User: The target is the carboxypeptidase regulatory-like domain-containing protein from Rosistilla.

Target sequence: MSKTLNSKLAAGTVVLMMLLSGCGGGTDPEGFVQLPGEVTWNGEPIQDGMIIFRGSDSSERNVAAPITDGKFIVKIQPGKKTVEVTAMREVPGKFGVGPSGEQVPLTEAYIPAKYNTASELTTEIVVPGTETLQFALQEN

Starting minibinder sequence: SLSKRSEEMLEKVFKYIEKEAPKIKSKKKLRKFLKEVAKKFKLEKVKINSFGHLLYVELYFKEKEGKRSKVEVLFSKNKKGGWELFLKNIEPLN

A model of the two together, with the target as the first chain:
């Protein structure tokens, strides 16, 4: 399926954009797909977090996406993934000092190890087929 | 987009980090290593922040003509307890 598009690729810039996985919009020379997803903690959207996908094969890239208001968008290769989630929340009534000396709320991580450092969470991305990702994390 | 020279420099930076980071077991030593990386590759600065168990790292460097760019990377521990790099977007700063 190599066409004039491949023969027109300039050296540096196009190659770097493909390596960064965030460029090129719908272009996907390595089988990446862009998938939306949602993550909840005890039924509530995670406001401020990070989701990471580890491939099961050394040839697969490990990728990450921010979670905002319970939602994320990730560019990811098909296959079985181990999933890690972490999230931060404000600690009520506690403040630190920001870069300019202003008060900023202190934050803490709150997602248990079973969803990150000792992850038991997995998913499988099937293309075609997988349209969204959803993770409902529970304390118990 | 990045210049060819910046792209080649970043490739060397990432290759070096990917080789050495798995040998490092503590956050303290990783922070020191990343500051040494910034010096070794003449990066403008490195910002290193915790995000739960992750380290969120911004590498700043100058492009030609005075423009600045940054690369965001994440680190998490692998099964052997060493640090593993995850790719994120590269965004130039104007």
């Amino acid at each position: 399926m190599s066409k004039t598009l491949n023969s027109k690729l300039a050296a540096g810039t196009v190659v770097l954009m493909m390596l960064l996985s965030g460029c090129g919009g719908g272009t996907d020379p390595e089988g990446f797909v862009q998938l939306p997803g949602e993550v909840t903690w005890n039924g509530e959207p995670i406001q401020d977090g990070m989701i990471i996908f580890r491939g099961s094969d050394s040839s697969e890239r490990n990728v990450a996406a921010p979670i905002t208001d319970g939602k994320f968008i990730v560019k990811i290769q098909p296959g079985k993934k181990t999933v890690e989630v972490t999230a931060m929340r404000e600690v009520p009534g506690k403040f630190g000092v920001g870069p300019s000396g202003e008060q900023v709320p202190l934050t803490e991580a709150y997602i248990p190890a079973k969803y990150n450092t000792a992850s038991e969470l997995t998913t499988e991305i099937v293309v075609p087929g997988t349209e969204t990702l959803q993770f409902a994390l529970q304390e118990n | 987009s990045l210049s060819k020279r910046s792209e080649e420099m970043l490739e060397k930076v990432f290759k070096y980090i990917e080789k050495e980071a798995p040998k490092i077991k503590s956050k303290k030593k990783l922070r020191k290593f990343l500051k040494e990386v910034a010096k070794k590759f003449k990066l403008e600065k490195v910002k290193i922040n915790s995000f739960g168990h992750l380290l969120y790292v911004e590498l700043y460097f100058k492009e030609k003509e005075g423009k600045r760019s940054k690369v965001e990377v994440l680190f998490s521990k692998n099964k052997k307890g060493g640090w593993e790099l995850f790719l994120k977007n590269i965004e130039p700063l104007n």

Reply: All structures here are modeled, so read every effect on binding as a prediction, not a measurement.

User: What happens with binder His53 to Lys, in a loop, and Ile90 to Phe, on strand 4?

Reply: Predicted affinity is far lower, so the starting design remains the parent sequence. His53 rests against target Thr86, Asn116 and Thr117, and Ile90 against target Leu20. The variant cannot be placed reliably on the target, so there are no new contacts to show which replacement does the harm.

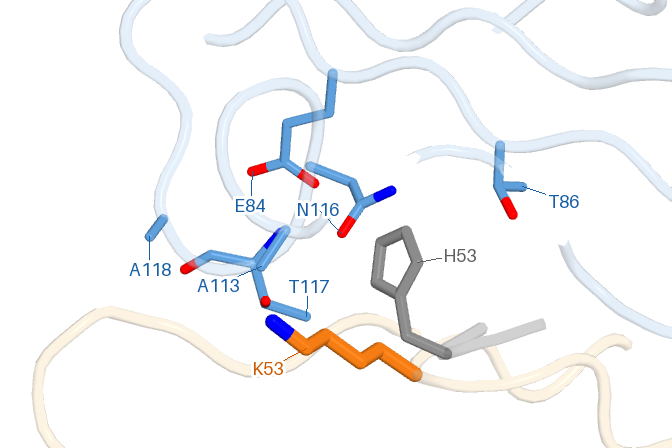
His53 to Lys, overlaid on the parent pose near target Thr86, Asn116 and Thr117, with the old side chain gray, the new one orange and target residues blue. Each close-up shows one of several predicted models, with close polar atoms joined by dashes; the discussion ignores those that don't recur across predictions.

User: How about Glu84 to Thr and Asn89 to Tyr, both on the binder's fourth strand?

Reply: This pair is predicted to destabilize the complex and is dropped. Binder Glu84 forms a salt bridge with target Arg54 and a hydrogen bond with target Asn62, whereas the short, neutral threonine only grazes that arginine. The binder shifts and Tyr89 meets target Lys75, which may be too little to repay the lost charge pair.

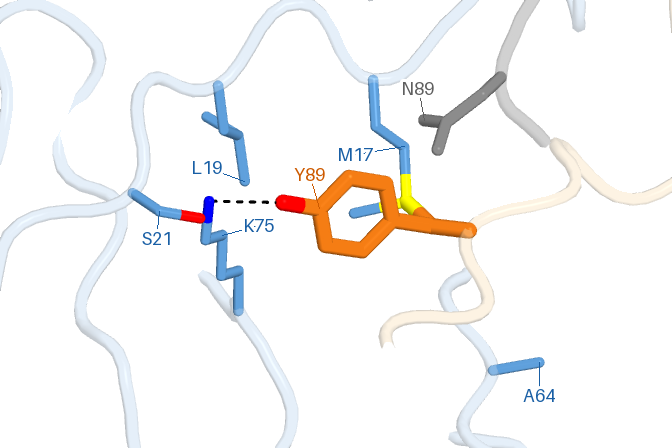
Asn89 to Tyr near target Ala64 and Lys75, with the parent overlaid on the new pose.

User: And Gly52 to Leu, in a binder loop, with Asn89 to Arg?

Reply: They are predicted to destabilize the complex severely, and neither is kept. Binder Gly52 lies just within reach of target Thr86, Met88 and Ala109, while Asn89 has no lasting partner. Leucine may not fit where glycine does, but without a dependable pose for the variant that is a guess.

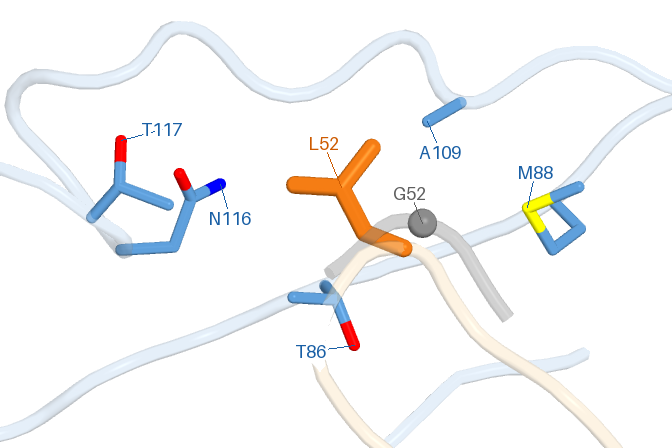
Gly52 to Leu beside target Thr86, Met88 and Ala109.

User: What about Phe86 to Asn on strand 4, with Asn94 to Thr at the binder's C-terminus?

Reply: Predicted affinity is higher, and this variant becomes the parent sequence. Phe86 lies against target Ile52, Arg54 and Asn62. Asparagine keeps the Ile52 and Asn62 contacts and adds a hydrogen bond to the latter, so a small amide seems to suit this partly polar patch. As the binder shifts, its Glu11 forms a salt bridge with target Arg61, its Glu18 leans on the same arginine, and its Leu74 reaches target Ala64. Position 94 makes no steady contact either way, though this pair alone cannot separate the two effects.

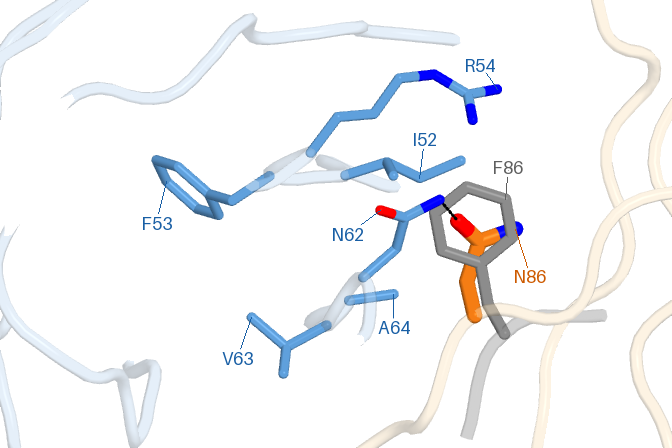
Phe86 to Asn among target Ile52, Arg54 and Asn62.

User: How does the binder fare with Glu11 to Asp in helix 1 and Leu74 to Trp on strand 3?

Reply: Its predicted affinity is lower, so the parent sequence stands. Glu11's salt bridge to target Arg61 fades to a faint touch with the shorter aspartate. Leu74 covers target Met50, Ile52 and Ala64, but in the shifted pose tryptophan misses Ile52. Either lost reach or added bulk could be responsible.

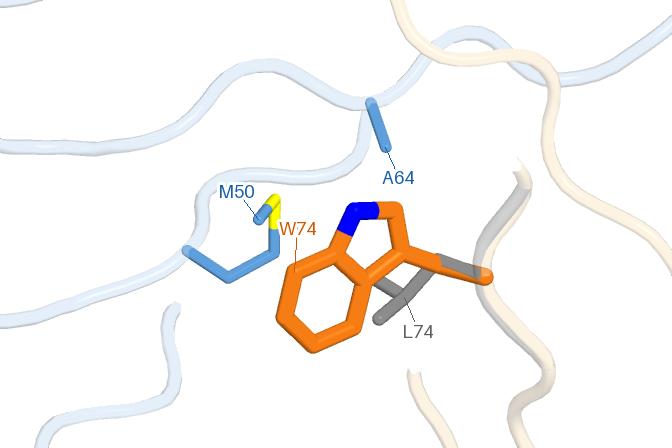
Leu74 to Trp by target Met50 and Ala64, with the parent overlaid on the new pose.

User: What do the binder loop replacements Gly52 to Ile and Leu93 to Asn do?

Reply: They are predicted to destabilize the complex greatly and are discarded. In the parent sequence, Gly52 brushes target Met88 and Leu93 has no regular contact. No trustworthy pose emerges for the variant. Both leucine and isoleucine now accompany large losses at binder position 52, suggesting little room there, although neither appears alone.

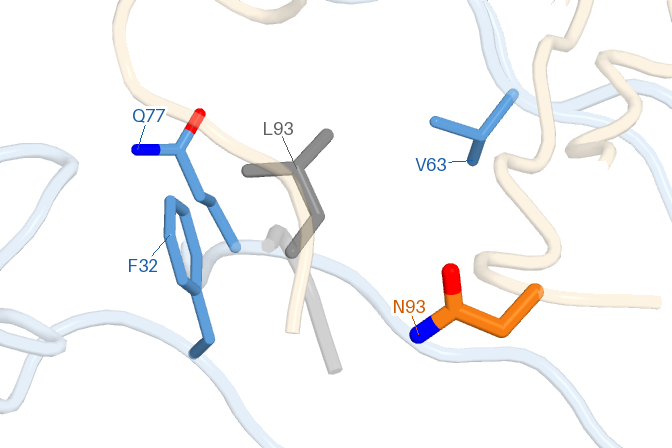
Leu93 to Asn, overlaid on the parent pose, with target Phe32, Val63 and Gln77.

User: Suppose the binder takes His53 to Tyr and Leu93 to Val?

Reply: Predicted affinity is much lower, and the parent sequence is retained. His53 hydrogen-bonds to target Thr86 and nestles against it, Asn116 and Thr117; the larger tyrosine holds only Thr117. The binder moves, gaining contacts with target Met50 and Arg54 but breaking the salt bridges from its Glu11 and Glu18 to target Arg61. Position 93 stays unengaged, making tyrosine the likelier cause.

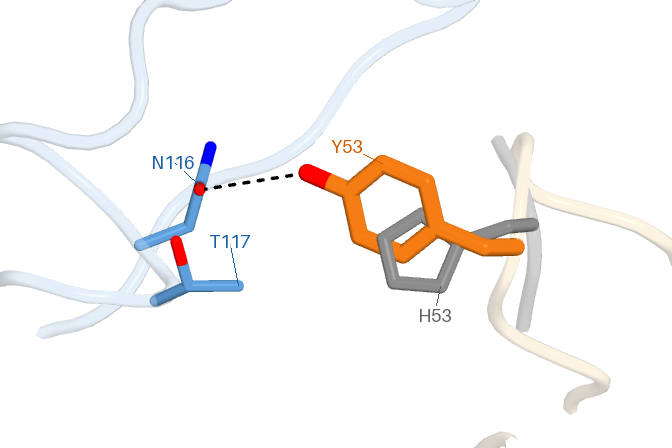
His53 to Tyr near target Asn116 and Thr117, with the parent overlaid on the new pose.

User: What does binder Asn86 to Phe do by itself?

Reply: This reversal is predicted to destabilize the complex strongly, so Asn86 stays. The ring again lies on target Ile52, Arg54 and Asn62, but cannot supply the hydrogen bond to Asn62, and the binder adopts a different pose. Because binder Thr94 is unchanged, this isolates the advantage of asparagine over phenylalanine.

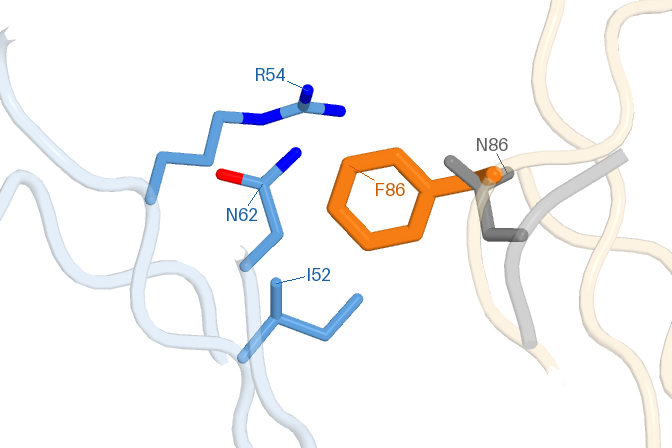
Asn86 to Phe by target Ile52, Arg54 and Asn62, with the parent overlaid on the new pose.

User: And Glu7 to Lys, in the binder's first helix?

Reply: Predicted affinity is far higher, and Lys7 enters the parent sequence. Neither side chain touches the target consistently. The pose shifts and binder Ser76 loses its hydrogen bond to target Arg54, so the contacts do not explain the gain. Reversing the charge might improve longer-range electrostatics or alter how the helix sits.

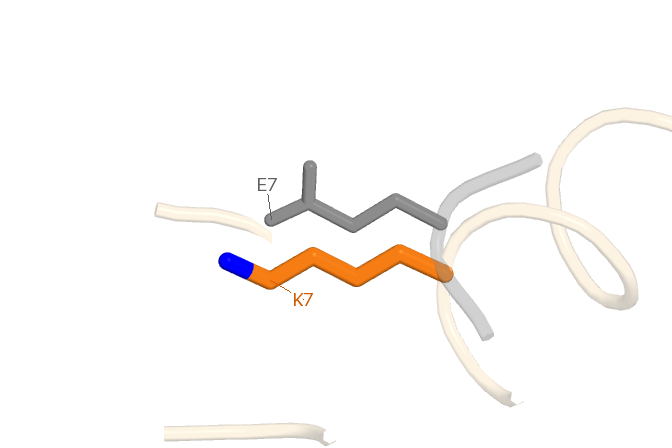
Glu7 to Lys, with no target residue near enough to draw.

User: How does binder Asn86 to Gln compare?

Reply: It is predicted to destabilize the complex sharply and is not adopted. Glutamine hydrogen-bonds to target Arg54, giving up asparagine's contacts with target Ile52 and Asn62. In the shifted pose, binder Tyr56 and Leu87 gain packing, but the helix loses its salt bridges to target Arg61. The amide is the same with one more methylene behind it, so length appears to matter as well as polarity.

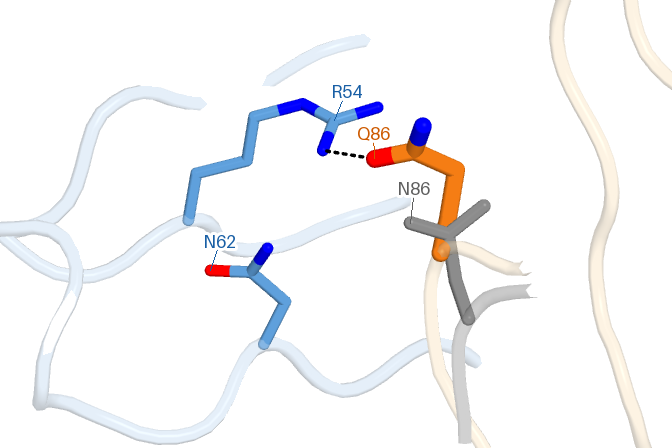
Asn86 to Gln near target Arg54 and Asn62, with the parent overlaid on the new pose.

User: What follows from Leu87 to Lys and Lys88 to Phe, neighbors on binder strand 4?

Reply: Lower predicted affinity, so both are left behind. Position 87 keeps its backbone hydrogen bonds to target Asn62 and Ala64, but lysine loses leucine's packing against target Arg61, perhaps because like charges repel. Phe88 trades lysine's contact with target Pro66 for Met50 and Ala64, and binder His53 loses its hydrogen bond to target Thr86. Either replacement could contribute.

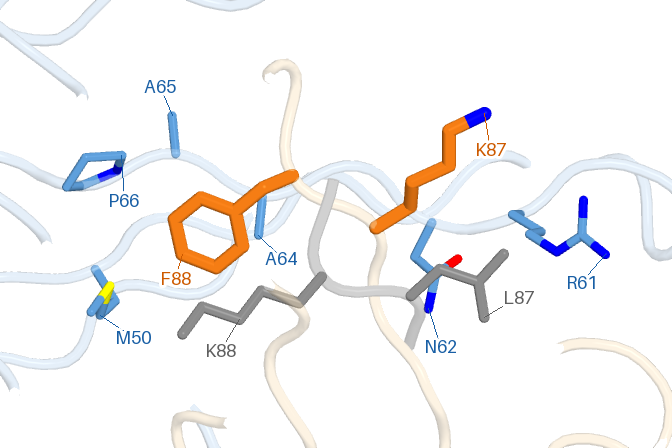
Leu87 to Lys and Lys88 to Phe with target Met50, Arg61, Asn62, Ala64 and Pro66.

User: What about Asn89 to Trp with Thr94 to Val in the binder?

Reply: The complex is predicted to be heavily destabilized, and the parent sequence holds. Asn89 now pairs its backbone with target Ala64 and hydrogen-bonds to the backbone of target Lys75. Tryptophan loses both links and rests on target Pro66, while in the shifted pose binder His53 loses its bond to target Thr86. Position 94 remains free, so disrupted strand pairing is a plausible cause.

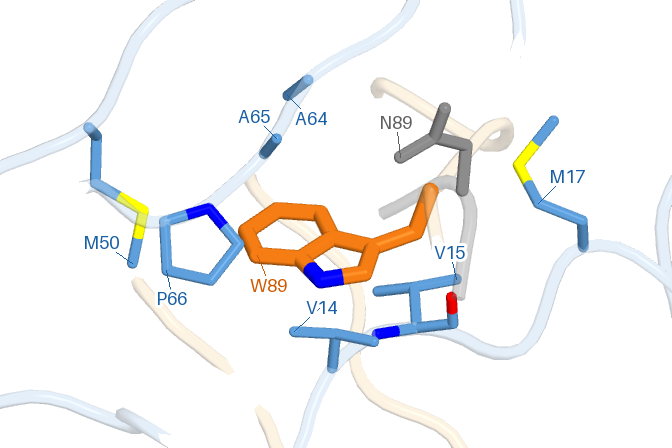
Asn89 to Trp near target Ala64, Ala65 and Pro66, with the parent overlaid on the new pose.

User: And binder Leu74 to Phe together with Asn89 to Val?

Reply: Predicted affinity is far lower, and neither carries forward. Phe74 keeps target Met50 but loses Ile52 and Ala64. Val89 preserves the backbone bond to target Ala64 and touches target Val63, Val74 and Lys75, but the hydrogen bond to Lys75 is gone. The shifted binder also meets target Val15, Met18 and Leu19, yet these extra hydrophobic contacts apparently do not compensate.

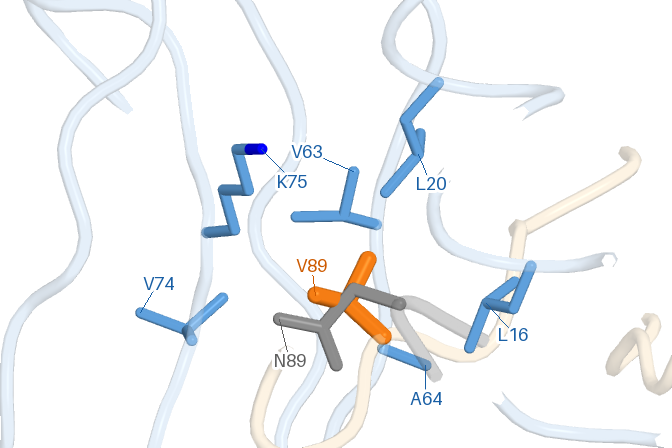
Asn89 to Val among target Val63, Ala64, Val74 and Lys75, with the parent overlaid on the new pose.

User: In binder helix 1, what do Glu11 to Met and Phe14 to Gln do?

Reply: They are predicted to destabilize the complex greatly, leaving the parent sequence in place. Glu11's salt bridge and Phe14's light touch both involve target Arg61, and neither new residue finds a steady partner. As the pose moves, binder Glu18 stops packing on that arginine, though Ser76 regains its bond to target Arg54. The helix's hold on Arg61 seems the more valuable interaction.

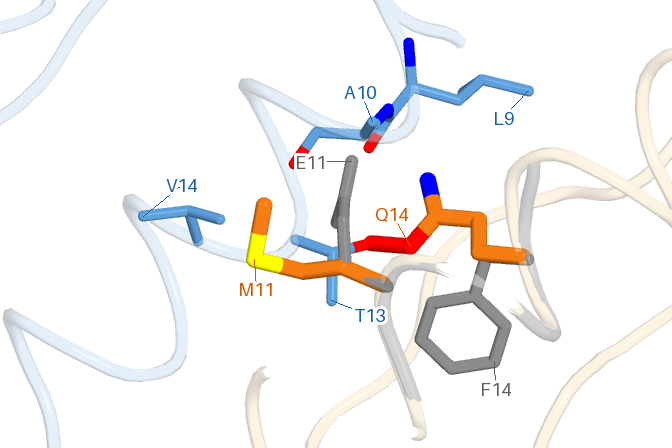
Glu11 to Met and Phe14 to Gln with target Leu9, Ala10, Thr13 and Val14, the parent overlaid on the new pose.

User: How about Leu54 to Tyr on binder strand 2 and Ser76 to Val on strand 3?

Reply: This variant has much lower predicted affinity and is set aside. Leu54 sits on target Met50 and Thr86. Tyrosine keeps Thr86 but leaves Met50 for target Ile52 and Asn116, and hydrogen-bonds to the target's Glu84. Position 76 is peripheral before and after. Despite some gains elsewhere, the displaced binder loses its salt bridges to target Arg61, possibly the cost of accommodating the ring.

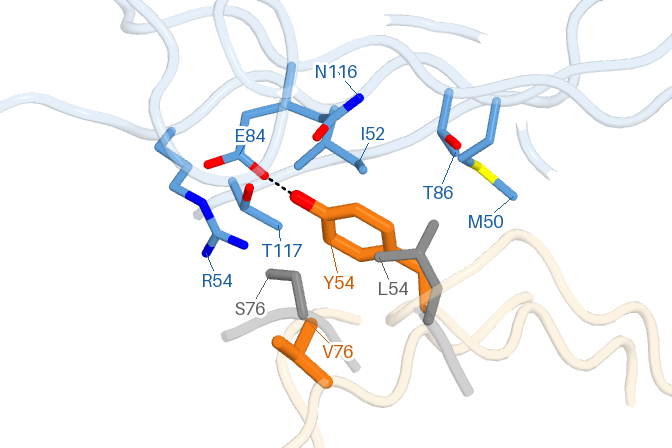
Leu54 to Tyr and Ser76 to Val with target Met50, Ile52, Arg54, Glu84 and Thr86.

User: What happens with binder Leu74 to Val and Lys88 to Ile?

Reply: The pair is predicted to stabilize the complex and joins the parent sequence. Val74 keeps target Met50 and Ile52 but releases Ala64, while Ile88 leaves lysine's partner, target Pro66, for Met50 and Ala64. The pose adjusts: binder Phe14 settles on target Arg61 and binder Leu54 on target Ile52, as Glu18 loses its packing on Arg61 and Asn89 its bond to the target Lys75 backbone. The two beta-branched residues suit strands and may share this hydrophobic patch well, but neither can be credited alone.

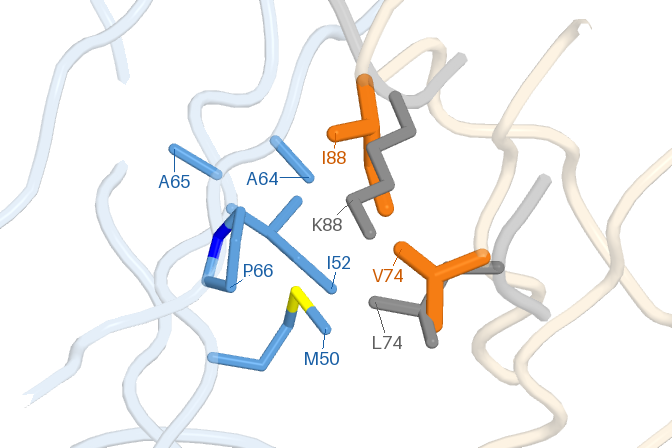
Leu74 to Val and Lys88 to Ile by target Met50, Ile52, Ala64 and Pro66.

User: Which design ranks highest overall?

Reply: The one carrying Glu7 to Lys, Leu74 to Val, Phe86 to Asn, Lys88 to Ile and Asn94 to Thr. Its predicted affinity is far higher than the starting design's, and its interface is modeled with confidence.

Final sequence: SLSKRSKEMLEKVFKYIEKEAPKIKSKKKLRKFLKEVAKKFKLEKVKINSFGHLLYVELYFKEKEGKRSKVEVVFSKNKKGGWELNLINIEPLT

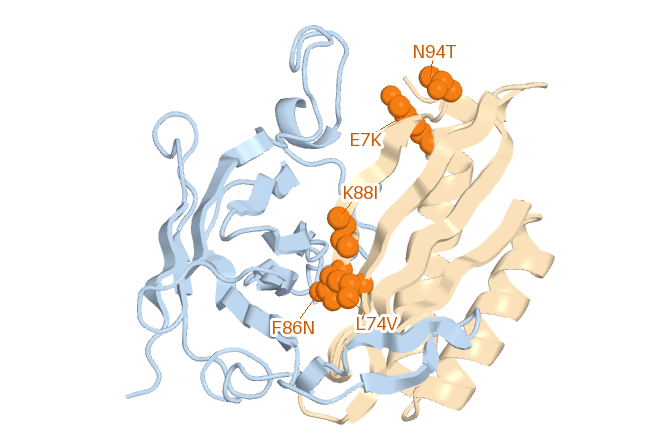
The whole final complex, with the target pale blue, the binder pale orange and side chains that differ from the start as orange spheres.

User: What does this target want from a binder?

Reply: The predictions favor compact aliphatic side chains, binder Leu54, Val74 and Ile88, over the patch formed by target Met50, Ile52 and Ala64. Nearby, binder Phe51, which is never varied, covers target Asp48 to Met50, Thr86 and Met88, and binder His53 hydrogen-bonds to target Thr86.

Along strand 4, they favor an acidic Glu84 facing target Arg54, the short amide of Asn86 bonding to target Asn62, Leu87 pairing its backbone with target Asn62 and Ala64, and a polar Asn89 reaching target Lys75. On helix 1, they favor Glu11, Phe14 and Glu18 gathered around target Arg61, and lysine over glutamate at position 7 despite its lack of steady contact.

They argue directly against phenylalanine or glutamine at binder position 86. With less certainty, since these replacements come in pairs, they also disfavor bulk in place of Gly52, lysine or tyrosine at 53, aromatic rings at 54, 74 or 89, and changes that pull the binder's helix away from target Arg61.